The landmark of this site is a loop proline whose backbone takes hydrogen bonds from two side chains of the starting nanobody. It belongs to a carbohydrate kinase FGGY C-terminal domain-containing protein from Paenibacillus sp. N3.4, possibly represented here by just one domain. Every structure and binding effect below is computed rather than measured.

Target: MSLEWFKENFLGDYTYSQINVELQKKTIPNELIFLPYITGVNAPDYHADANGVFYGIKMKHDKFDLTLAIMEGVVHLLKKNMMCLEEIGVKAEMIISTGGGARSELWSQMKSDITAYIVAIPENEEAACLGAAMIGAVSEGLFASYEDAVQQCVVIKQKFIPRHPDRYQKKHKLFNRLFDQILPVYDYDAGNEILLKTGE

Starting nanobody: QVQLVESGGGLVQPGGRLRLSCAASGFPIFVHVSQWYRQSPGTERELVAAIFVFIGATDYGDSVKGRFTISRDNAKTTVYLEMNSLKPEDTATYYCSAFLFFFLYWGRGTQVTVSS

Backbone model:
């Protein structure tokens, strides 16, 4: 995961709690954009996260500015994926958020502000993982019985709703443009990688 | 050409009530989350109320819970904010917002003034 990789390699002396304190000192959003690496078949290619791109680095930026950019960039990608699901008819308004990122109120609020969804933090994260997938698909009515079972199994500790959606609107548009423009570069680089392996 | 137009603001005494409306021109666009925000001079916009269409949920800012009610008409062309037991602290410009597909739209705002 891009943030865990970044923490281990660049924030090693800081706990997540200490990182959160430093992030609260920053103006949000900042100017930096992080593009997660994306190919059509990327979930099995875990090390593909290492091919991320930072756009707009300036001399004034420090490691916490990069941290914010990673957090925000992951959420912009989440929004793009949700827009694709909505285009094929999936209707959802809630995200079940788990893991280390779910403990960050800043990141959870950012997720809600960018996606326009309720971000729900479950009381028991391990039991909620299967339920999260079912909730995301339930809006079509195909999983009415799963919806009832998930409500019984998923106890929600905390909810975030959109509060500052306009903070991210312009930046999401720029993210989408950069995202589209980088795809041909990845394709070119993948083709050159094949040629370099065979010709070198 | 999607435009959101708020109406129903005005001057009211403490303890009074108002009903704000937010109407969309063009077509029924209140098909996802819709919200009311307010802003006093020198402050950032703050959330007042939200209505979620698919899960049928509403939510409110802490300072307005029990006093304000958000609703939407069946034709999905208008979102309402019923404001009861108004306080001087509720004085602000009120804005409605809606997501249409993947875009956030804002209204121009309507002024609510609560003064004795």
């Amino acid at each position: 995961m891009s943030l865990e990789w970044f923490k281990e390699n660049f924030l090693g002396d800081y706990t997540y709690s200490q990182i959160n304190v430093e992030l609260q000192k920053k103006t949000i959003p900042n100017e930096l954009i992080f593009l997660p690496y994306i190919t059509g078949v990327n979930a099995p290619d875990y090390h593909a996260d290492a091919n991320g791109v930072f756009y707009g680095i300036k001399m004034k930026h420090d490691k916490f500015d990069l941290t914010l950019a990673i957090m925000e960039g992951v959420v912009h990608l989440l929004k793009k994926n949700m827009m694709c699901l909505e285009e094929i008819g999936v209707k959802a308004e809630m995200i079940i958020s788990t893991g280390g990122g779910a403990r960050s109120e800043l990141w959870s609020q950012m997720k809600s502000d960018i996606t326009a969804y309720i971000v729900a933090i479950p009381e028991n994260e391990e039991a909620a993982c299967l339920g999260a997938a079912m909730i995301g698909a339930v809006s079509e009515g195909l999983f009415a019985s799963y919806e009832d079972a998930v409500q019984q199994c998923v106890v929600i500790k905390q909810k975030f709703i959109p509060r500052h959606p306009d903070r991210y609107q312009k930046k999401h548009k720029l993210f989408n443009r950069l995202f589209d423009q980088i795809l041909p570069v990845y394709d070119y680089d993948a083709g050159n990688e094949i040629l370099l392996k065979t010709g070198e | 050409q999607v435009q959101l137009v708020e109406s129903g603001g005005g001057l009211v005494q403490p303890g009074g009530r108002l009903r704000l409306s937010c109407a969309a021109s063009g077509f029924p666009i209140f098909v996802h989350v819709s919200q009311w925000y307010r802003q006093s001079p020198g402050t950032e916009r703050e959330l007042v109320a939200a209505i979620f269409v698919f899960i049928g949920a509403t939510d409110y800012g802490d300072s307005v819970k029990g006093r304000f009610t958000i609703s939407r008409d069946n034709a999905k062309t208008t979102v309402y904010l019923e404001m009861n037991s108004l306080k001087p602290e509720d004085t602000a410009t009120y804005y409605c917002s809606a997501f249409l597909f993947f875009f956030l739209y804002w209204g121009r705002g309507t002024q609510v003034t609560v003064s004795s």

Numbering runs sequentially along each chain, without an antibody scheme, and all mutations are in the binder. The proline is the target's P162, and its binder partners are Q35 and Y37.

## Round 1: D59Q and F102M

This pair is predicted to be unfavorable. In the starting design, D59 in CDR2 rests against target I161, and F102 in CDR3 against target M83 and E86. The variant cannot be placed reliably, so the lost charge and the lost ring remain equally suspect.

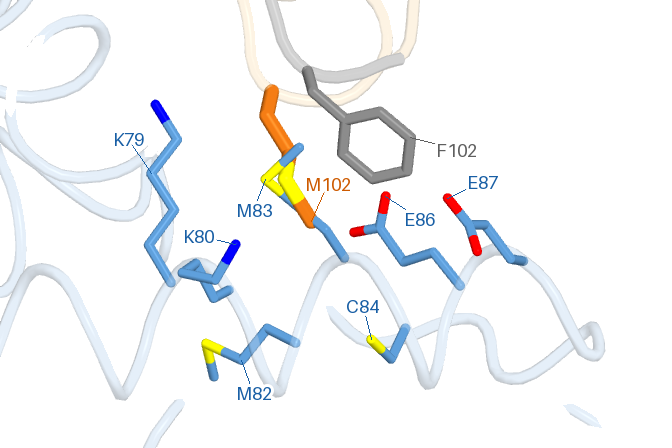
F102M overlaid on the earlier pose near target M83 and E86, with the old side chain gray, the new one orange and target residues blue. Only one of the repeated predictions is pictured each time, with dashes for its possible hydrogen bonds; the discussion ignores those that don't recur across predictions.

## Round 2: F52Q and F54Y

When these CDR2 mutations enter the running best, predicted binding declines. F52 lies across target E93, I118 and I161, while F54 meets target K91 and E93. Glutamine should cover isoleucines poorly, but no dependable pose emerges, and the tyrosine may contribute too.

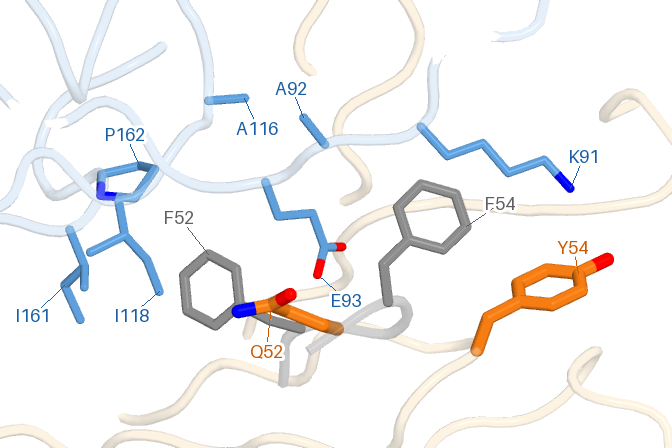
F52Q and F54Y overlaid on the earlier pose near target K91, E93, I118 and I161.

## Round 3: A50I

For the A50I variant, modelled binding deteriorates. A50 in CDR2 only grazes target I161. A branched side chain may crowd this spot, though the variant's placement is too uncertain to show that.

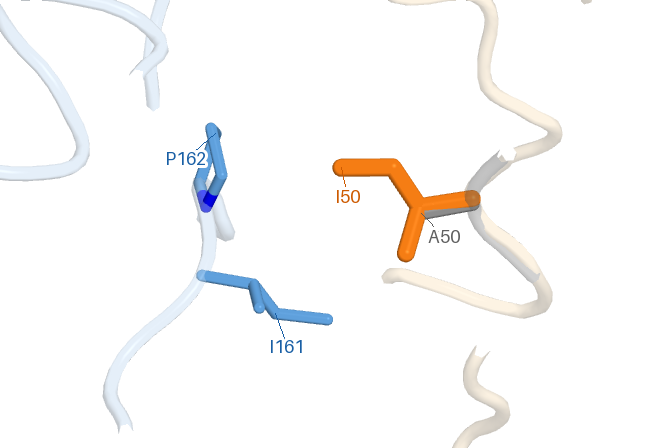
A50I overlaid on the earlier pose beside target I161 and P162.

## Round 4: F52S, V53A and I55V

The prediction for this trio is unfavorable. V53 and I55 hydrogen-bond to target E93 through their backbones, and F52 and I55 both cover target I118. Shrinking all three plausibly leaves CDR2 too little nonpolar surface, but there is no reliable pose to check.

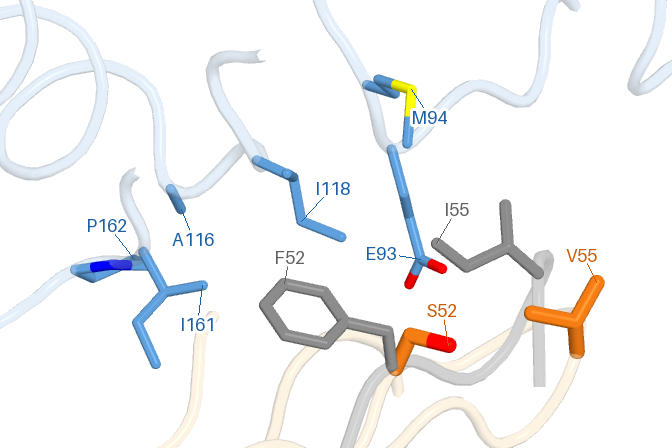
F52S and I55V overlaid on the earlier pose near target E93, I118 and I161.

## Round 5: D59P

With D59P introduced, predicted binding declines and the pose becomes uncertain. Proline replaces the aspartate lying against target I161. It also removes a backbone NH and restricts the chain, which may distort this end of CDR2.

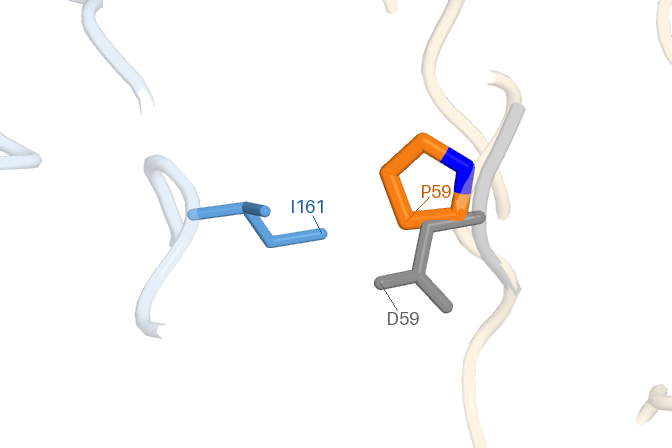
D59P overlaid on the earlier pose beside target I161.

## Round 6: F99N

The F99N variant is expected to bind less well. F99 in CDR3 spans target A116 and P165, both nonpolar. No trustworthy pose results, but a small polar amide is presumably a poor substitute for a ring there.

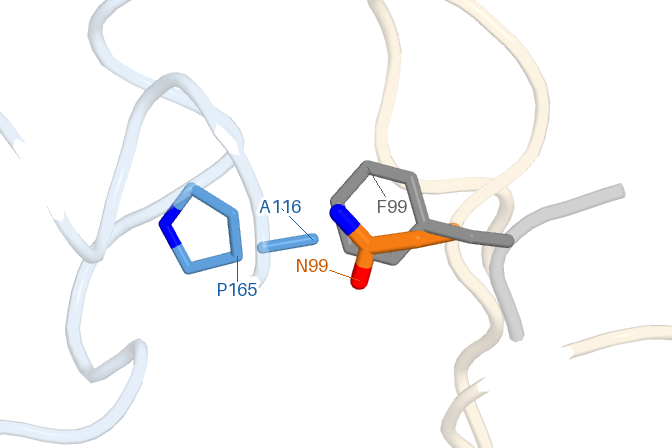
F99N overlaid on the earlier pose beside target A116 and P165.

## Round 7: F54R and F99N

This combination computes as unfavorable. Arginine replaces the ring beside target K91 and E93, and the ring over target A116 and P165 goes again. F99N already does harm alone and the variant cannot be positioned, so this says little about arginine.

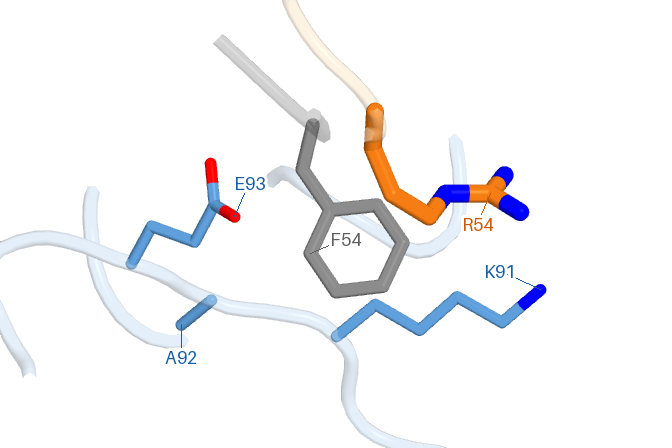
F54R overlaid on the earlier pose near target K91 and E93.

## Round 8: I55L

When I55L is introduced, predicted binding improves, and this becomes the running best. Leucine keeps the backbone hydrogen bond to target E93, but its side chain now leans on E93 instead of I118.

Elsewhere, binder H32 gains a hydrogen bond to target E86, and F52 reaches target Y117. Binder E44 loses its salt bridge to target R167, and F54 leaves target K91. Moving the side-chain branch one carbon outward may let the whole binder settle differently.

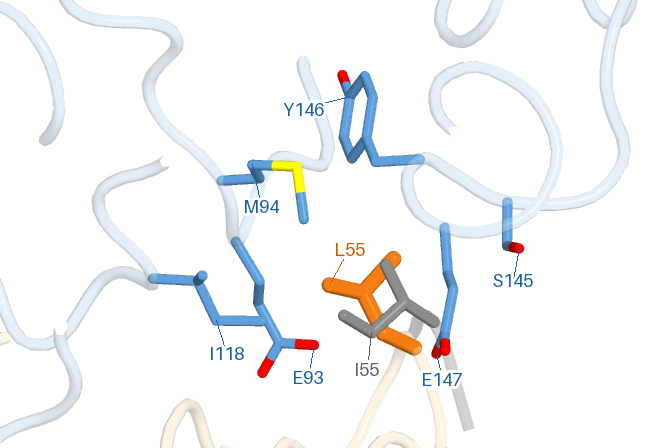
I55L beside target E93, M94 and I118.

## Round 9: H32N, V33K and L55A

For this variant, modelled binding deteriorates sharply. In CDR1, H32 bonds to target E86 and touches Y117, and V33 sits against target A116. Lysine could be awkward in that nonpolar spot, and alanine shortens the leucine lying along target E93. Without a credible pose, these effects cannot be separated.

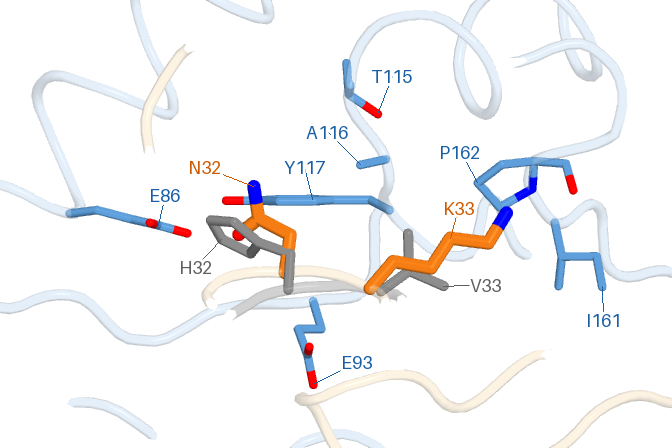
H32N and V33K overlaid on the earlier pose near target E86, A116 and Y117.

## Round 10: V33P, F52I and L104P

These three are predicted to be strongly unfavorable, and they leave the pose unresolved. V33 touches target A116, and F52 covers target E93, Y117, I118, I161 and P162, a wide area for isoleucine. L104 in CDR3 lies along target P165, D166 and Q169, with a backbone hydrogen bond to Q169 that proline could disrupt.

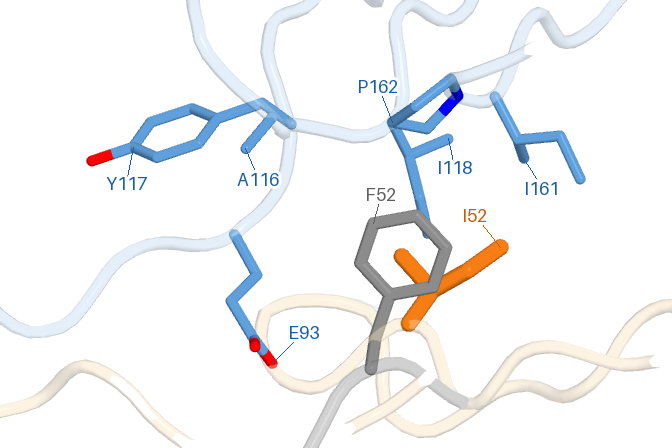
F52I overlaid on the earlier pose among target Y117, I118, I161 and P162.

## Round 11: F30R and A57V

Adding these two improves predicted binding, and both carry forward. F30 in CDR1 has no steady contact, whereas R30 forms a salt bridge with target E86. In CDR2, valine turns alanine's glancing touch on target I118 into real packing.

Binder F101 also gains contact with E86, and Y37 bonds to the target's P162 backbone, while V33 eases off target A116. Both mutations suit their neighbors chemically, so neither can take sole credit.

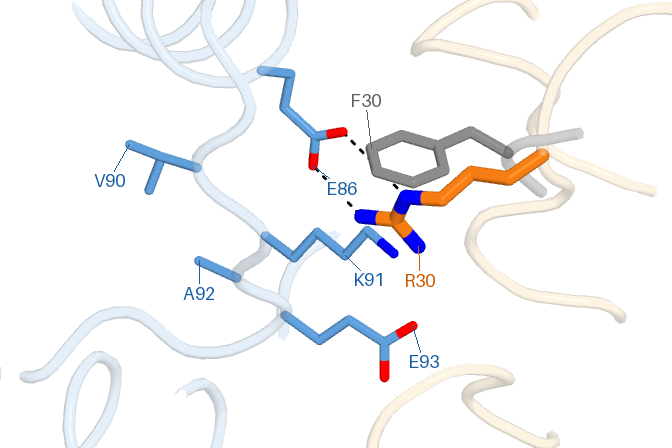
F30R near target E86, V90 and K91.

## Round 12: F52L, F102A and L104T

This variant is expected to bind far less well. F102 now touches target K79, M82, M83, E86 and Y117, F52 covers the target's I118 and I161 patch, and L104 lines target P165, D166 and Q169. The new pose is unreliable, but trimming three hydrophobic contacts together is a likely explanation.

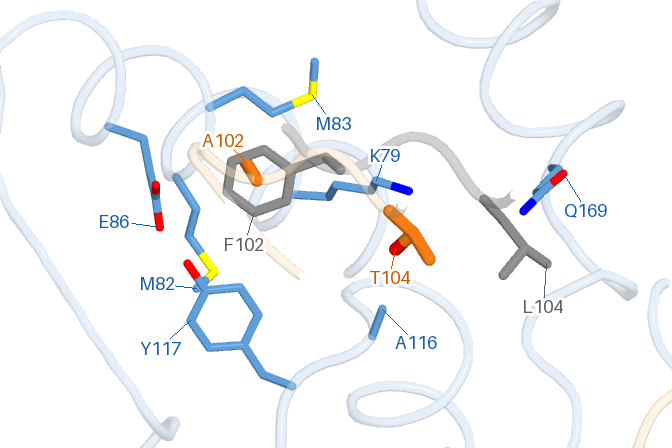
F102A and L104T near target M83, E86 and Q169.

## Round 13: V33L and F52T

The computed effect is strongly unfavorable. V33 only brushes target A116, so leucine might either fill space or crowd it. Threonine is much smaller than the ring spanning target E93, Y117, I118 and I161. No convincing pose shows which matters more.

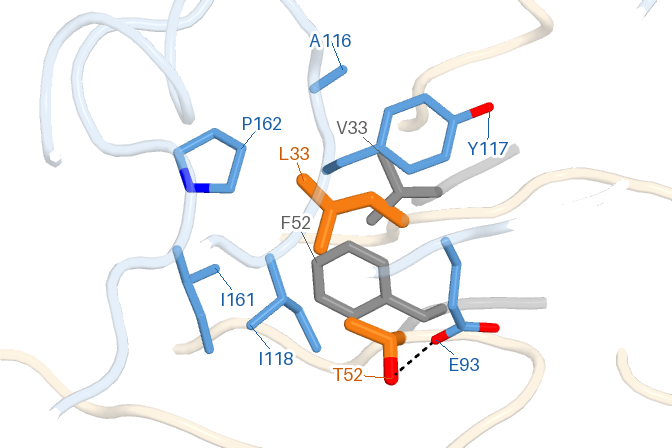
F52T and V33L near target A116, I118 and I161.

## Round 14: F54R and L104T

When this pair enters the running best, predicted binding falls steeply and the placement becomes unclear. F54 contacts target K91 and E93, and L104 contacts target P165, D166 and Q169. L104T also appears in round 12, which raises suspicion without isolating it.

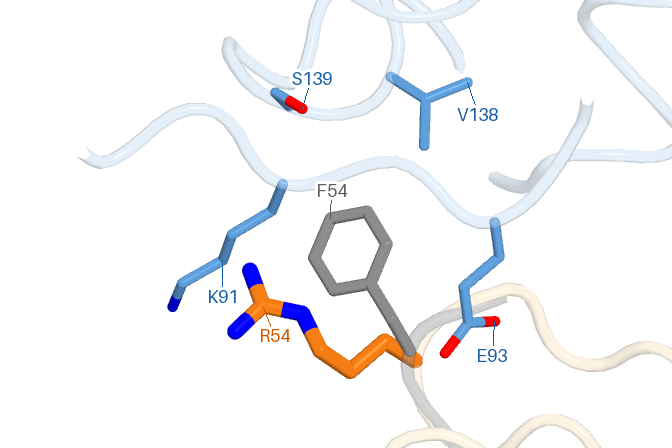
F54R overlaid on the earlier pose near target K91 and E93.

## Round 15: F54R, F101L and F103G

For this variant, modelled binding improves, making it the running best. R54 gives up the ring's contact with target K91 and its backbone bond to E93, but forms a salt bridge with E93. In CDR3, L101 keeps target M83 and E86 and trades E87 for M82, T115 and Y117. Position 103 stays marginal, skimming target Q169 instead of M83.

Binder F52 and F99 gain target P162, and F99 also reaches target D113. L55 loses its backbone bond to E93, and F102 lets go of target K79. Charge pairing and a better-fitting CDR3 may both help. Arginine is evidently tolerated here, which points further toward L104T in round 14.

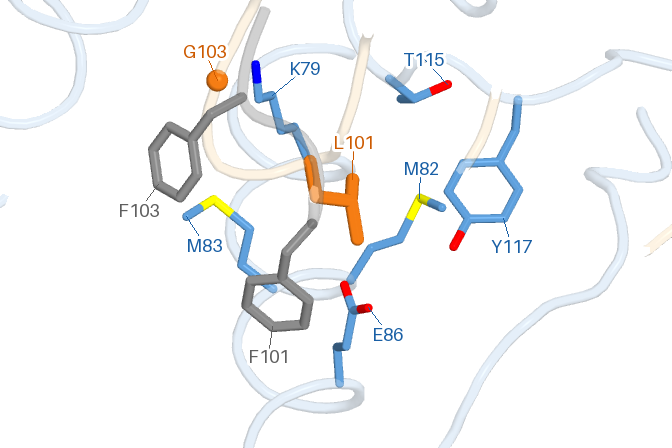
F101L and F103G near target M82, M83, T115 and Y117, with the old binder overlaid on the new pose.

## Round 16: L55F, D59E and L100F

This trio has essentially no predicted effect and is not kept. F55 extends from target E93 to M94, Y146 and E147. E59 stays against target I161 and adds a salt bridge to target K159, while position 100 in CDR3 still only skims target A116. The contacts do not explain why these additions bring no gain.

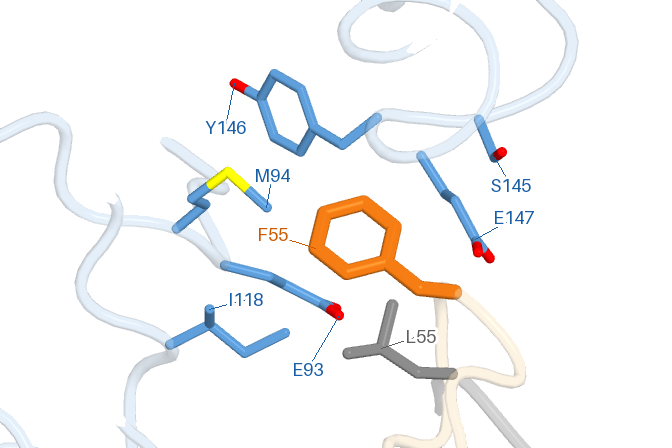
L55F near target E93, M94, Y146 and E147.

## Round 17: F52T

With F52T alone, predicted binding declines, so the running best stands. Threonine still touches target I118 and I161 but loses P162. Nearby, binder L47 leaves I161, V33 picks up P162, and L55 shifts from target E93 to I118. Binder Y37 swaps packing against target R163 for a hydrogen bond to its backbone. The rearrangement apparently cannot make up for the ring's broad surface.

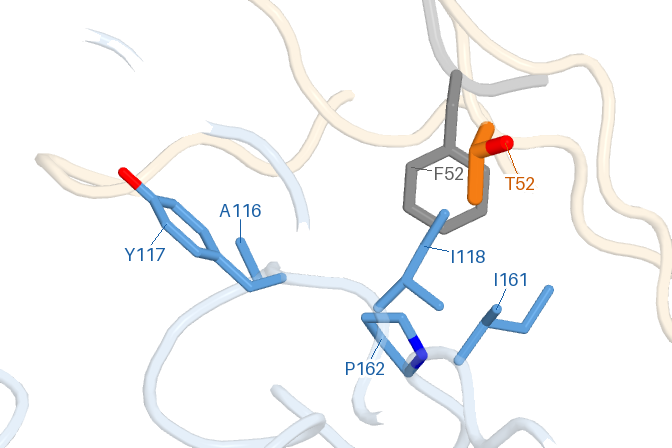
F52T beside target I118, I161 and P162.

## What this target wants

The best design overall comes from round 15 and carries F30R, F54R, I55L, A57V, F101L and F103G. It is predicted to bind far better than the start, with moderate confidence in the interface.

Final nanobody: QVQLVESGGGLVQPGGRLRLSCAASGFPIRVHVSQWYRQSPGTERELVAAIFVRLGVTDYGDSVKGRFTISRDNAKTTVYLEMNSLKPEDTATYYCSAFLLFGLYWGRGTQVTVSS

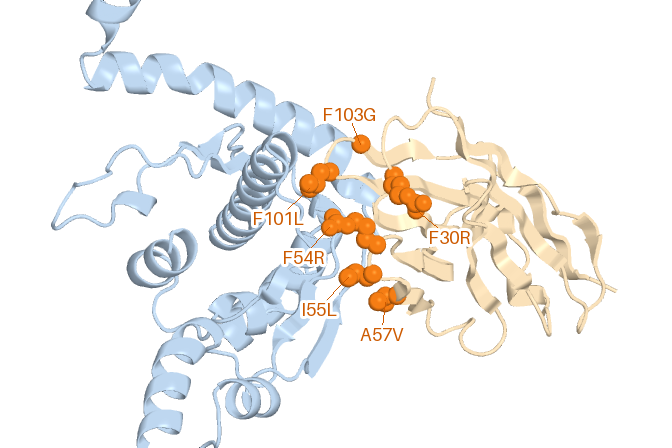
The final complex, with the target pale blue, the binder pale orange and side chains that differ from the start as orange spheres.

The predictions favor phenylalanine at binder 52, over target I118, I161 and P162, and at binder 99, over target A116, P162 and P165. Single mutations support both. Binder Q35 and Y37 hydrogen-bond to the P162 backbone, and E44 pairs with target R167, though none of these is varied.

Around that core, the models favor leucine at 55 against target E93. With evidence only from combinations, they also favor arginine at 54 facing E93, valine at 57 on target I118, leucine at 101 beside target M82, M83 and Y117, and retaining hydrophobic F102 and L104. R30 and G103 have no steady contact in the final model, so their roles are less certain.

The predictions argue against small polar residues at 52 or 99, isoleucine at 50, proline at 59, and shrinking several hydrophobic contacts at once.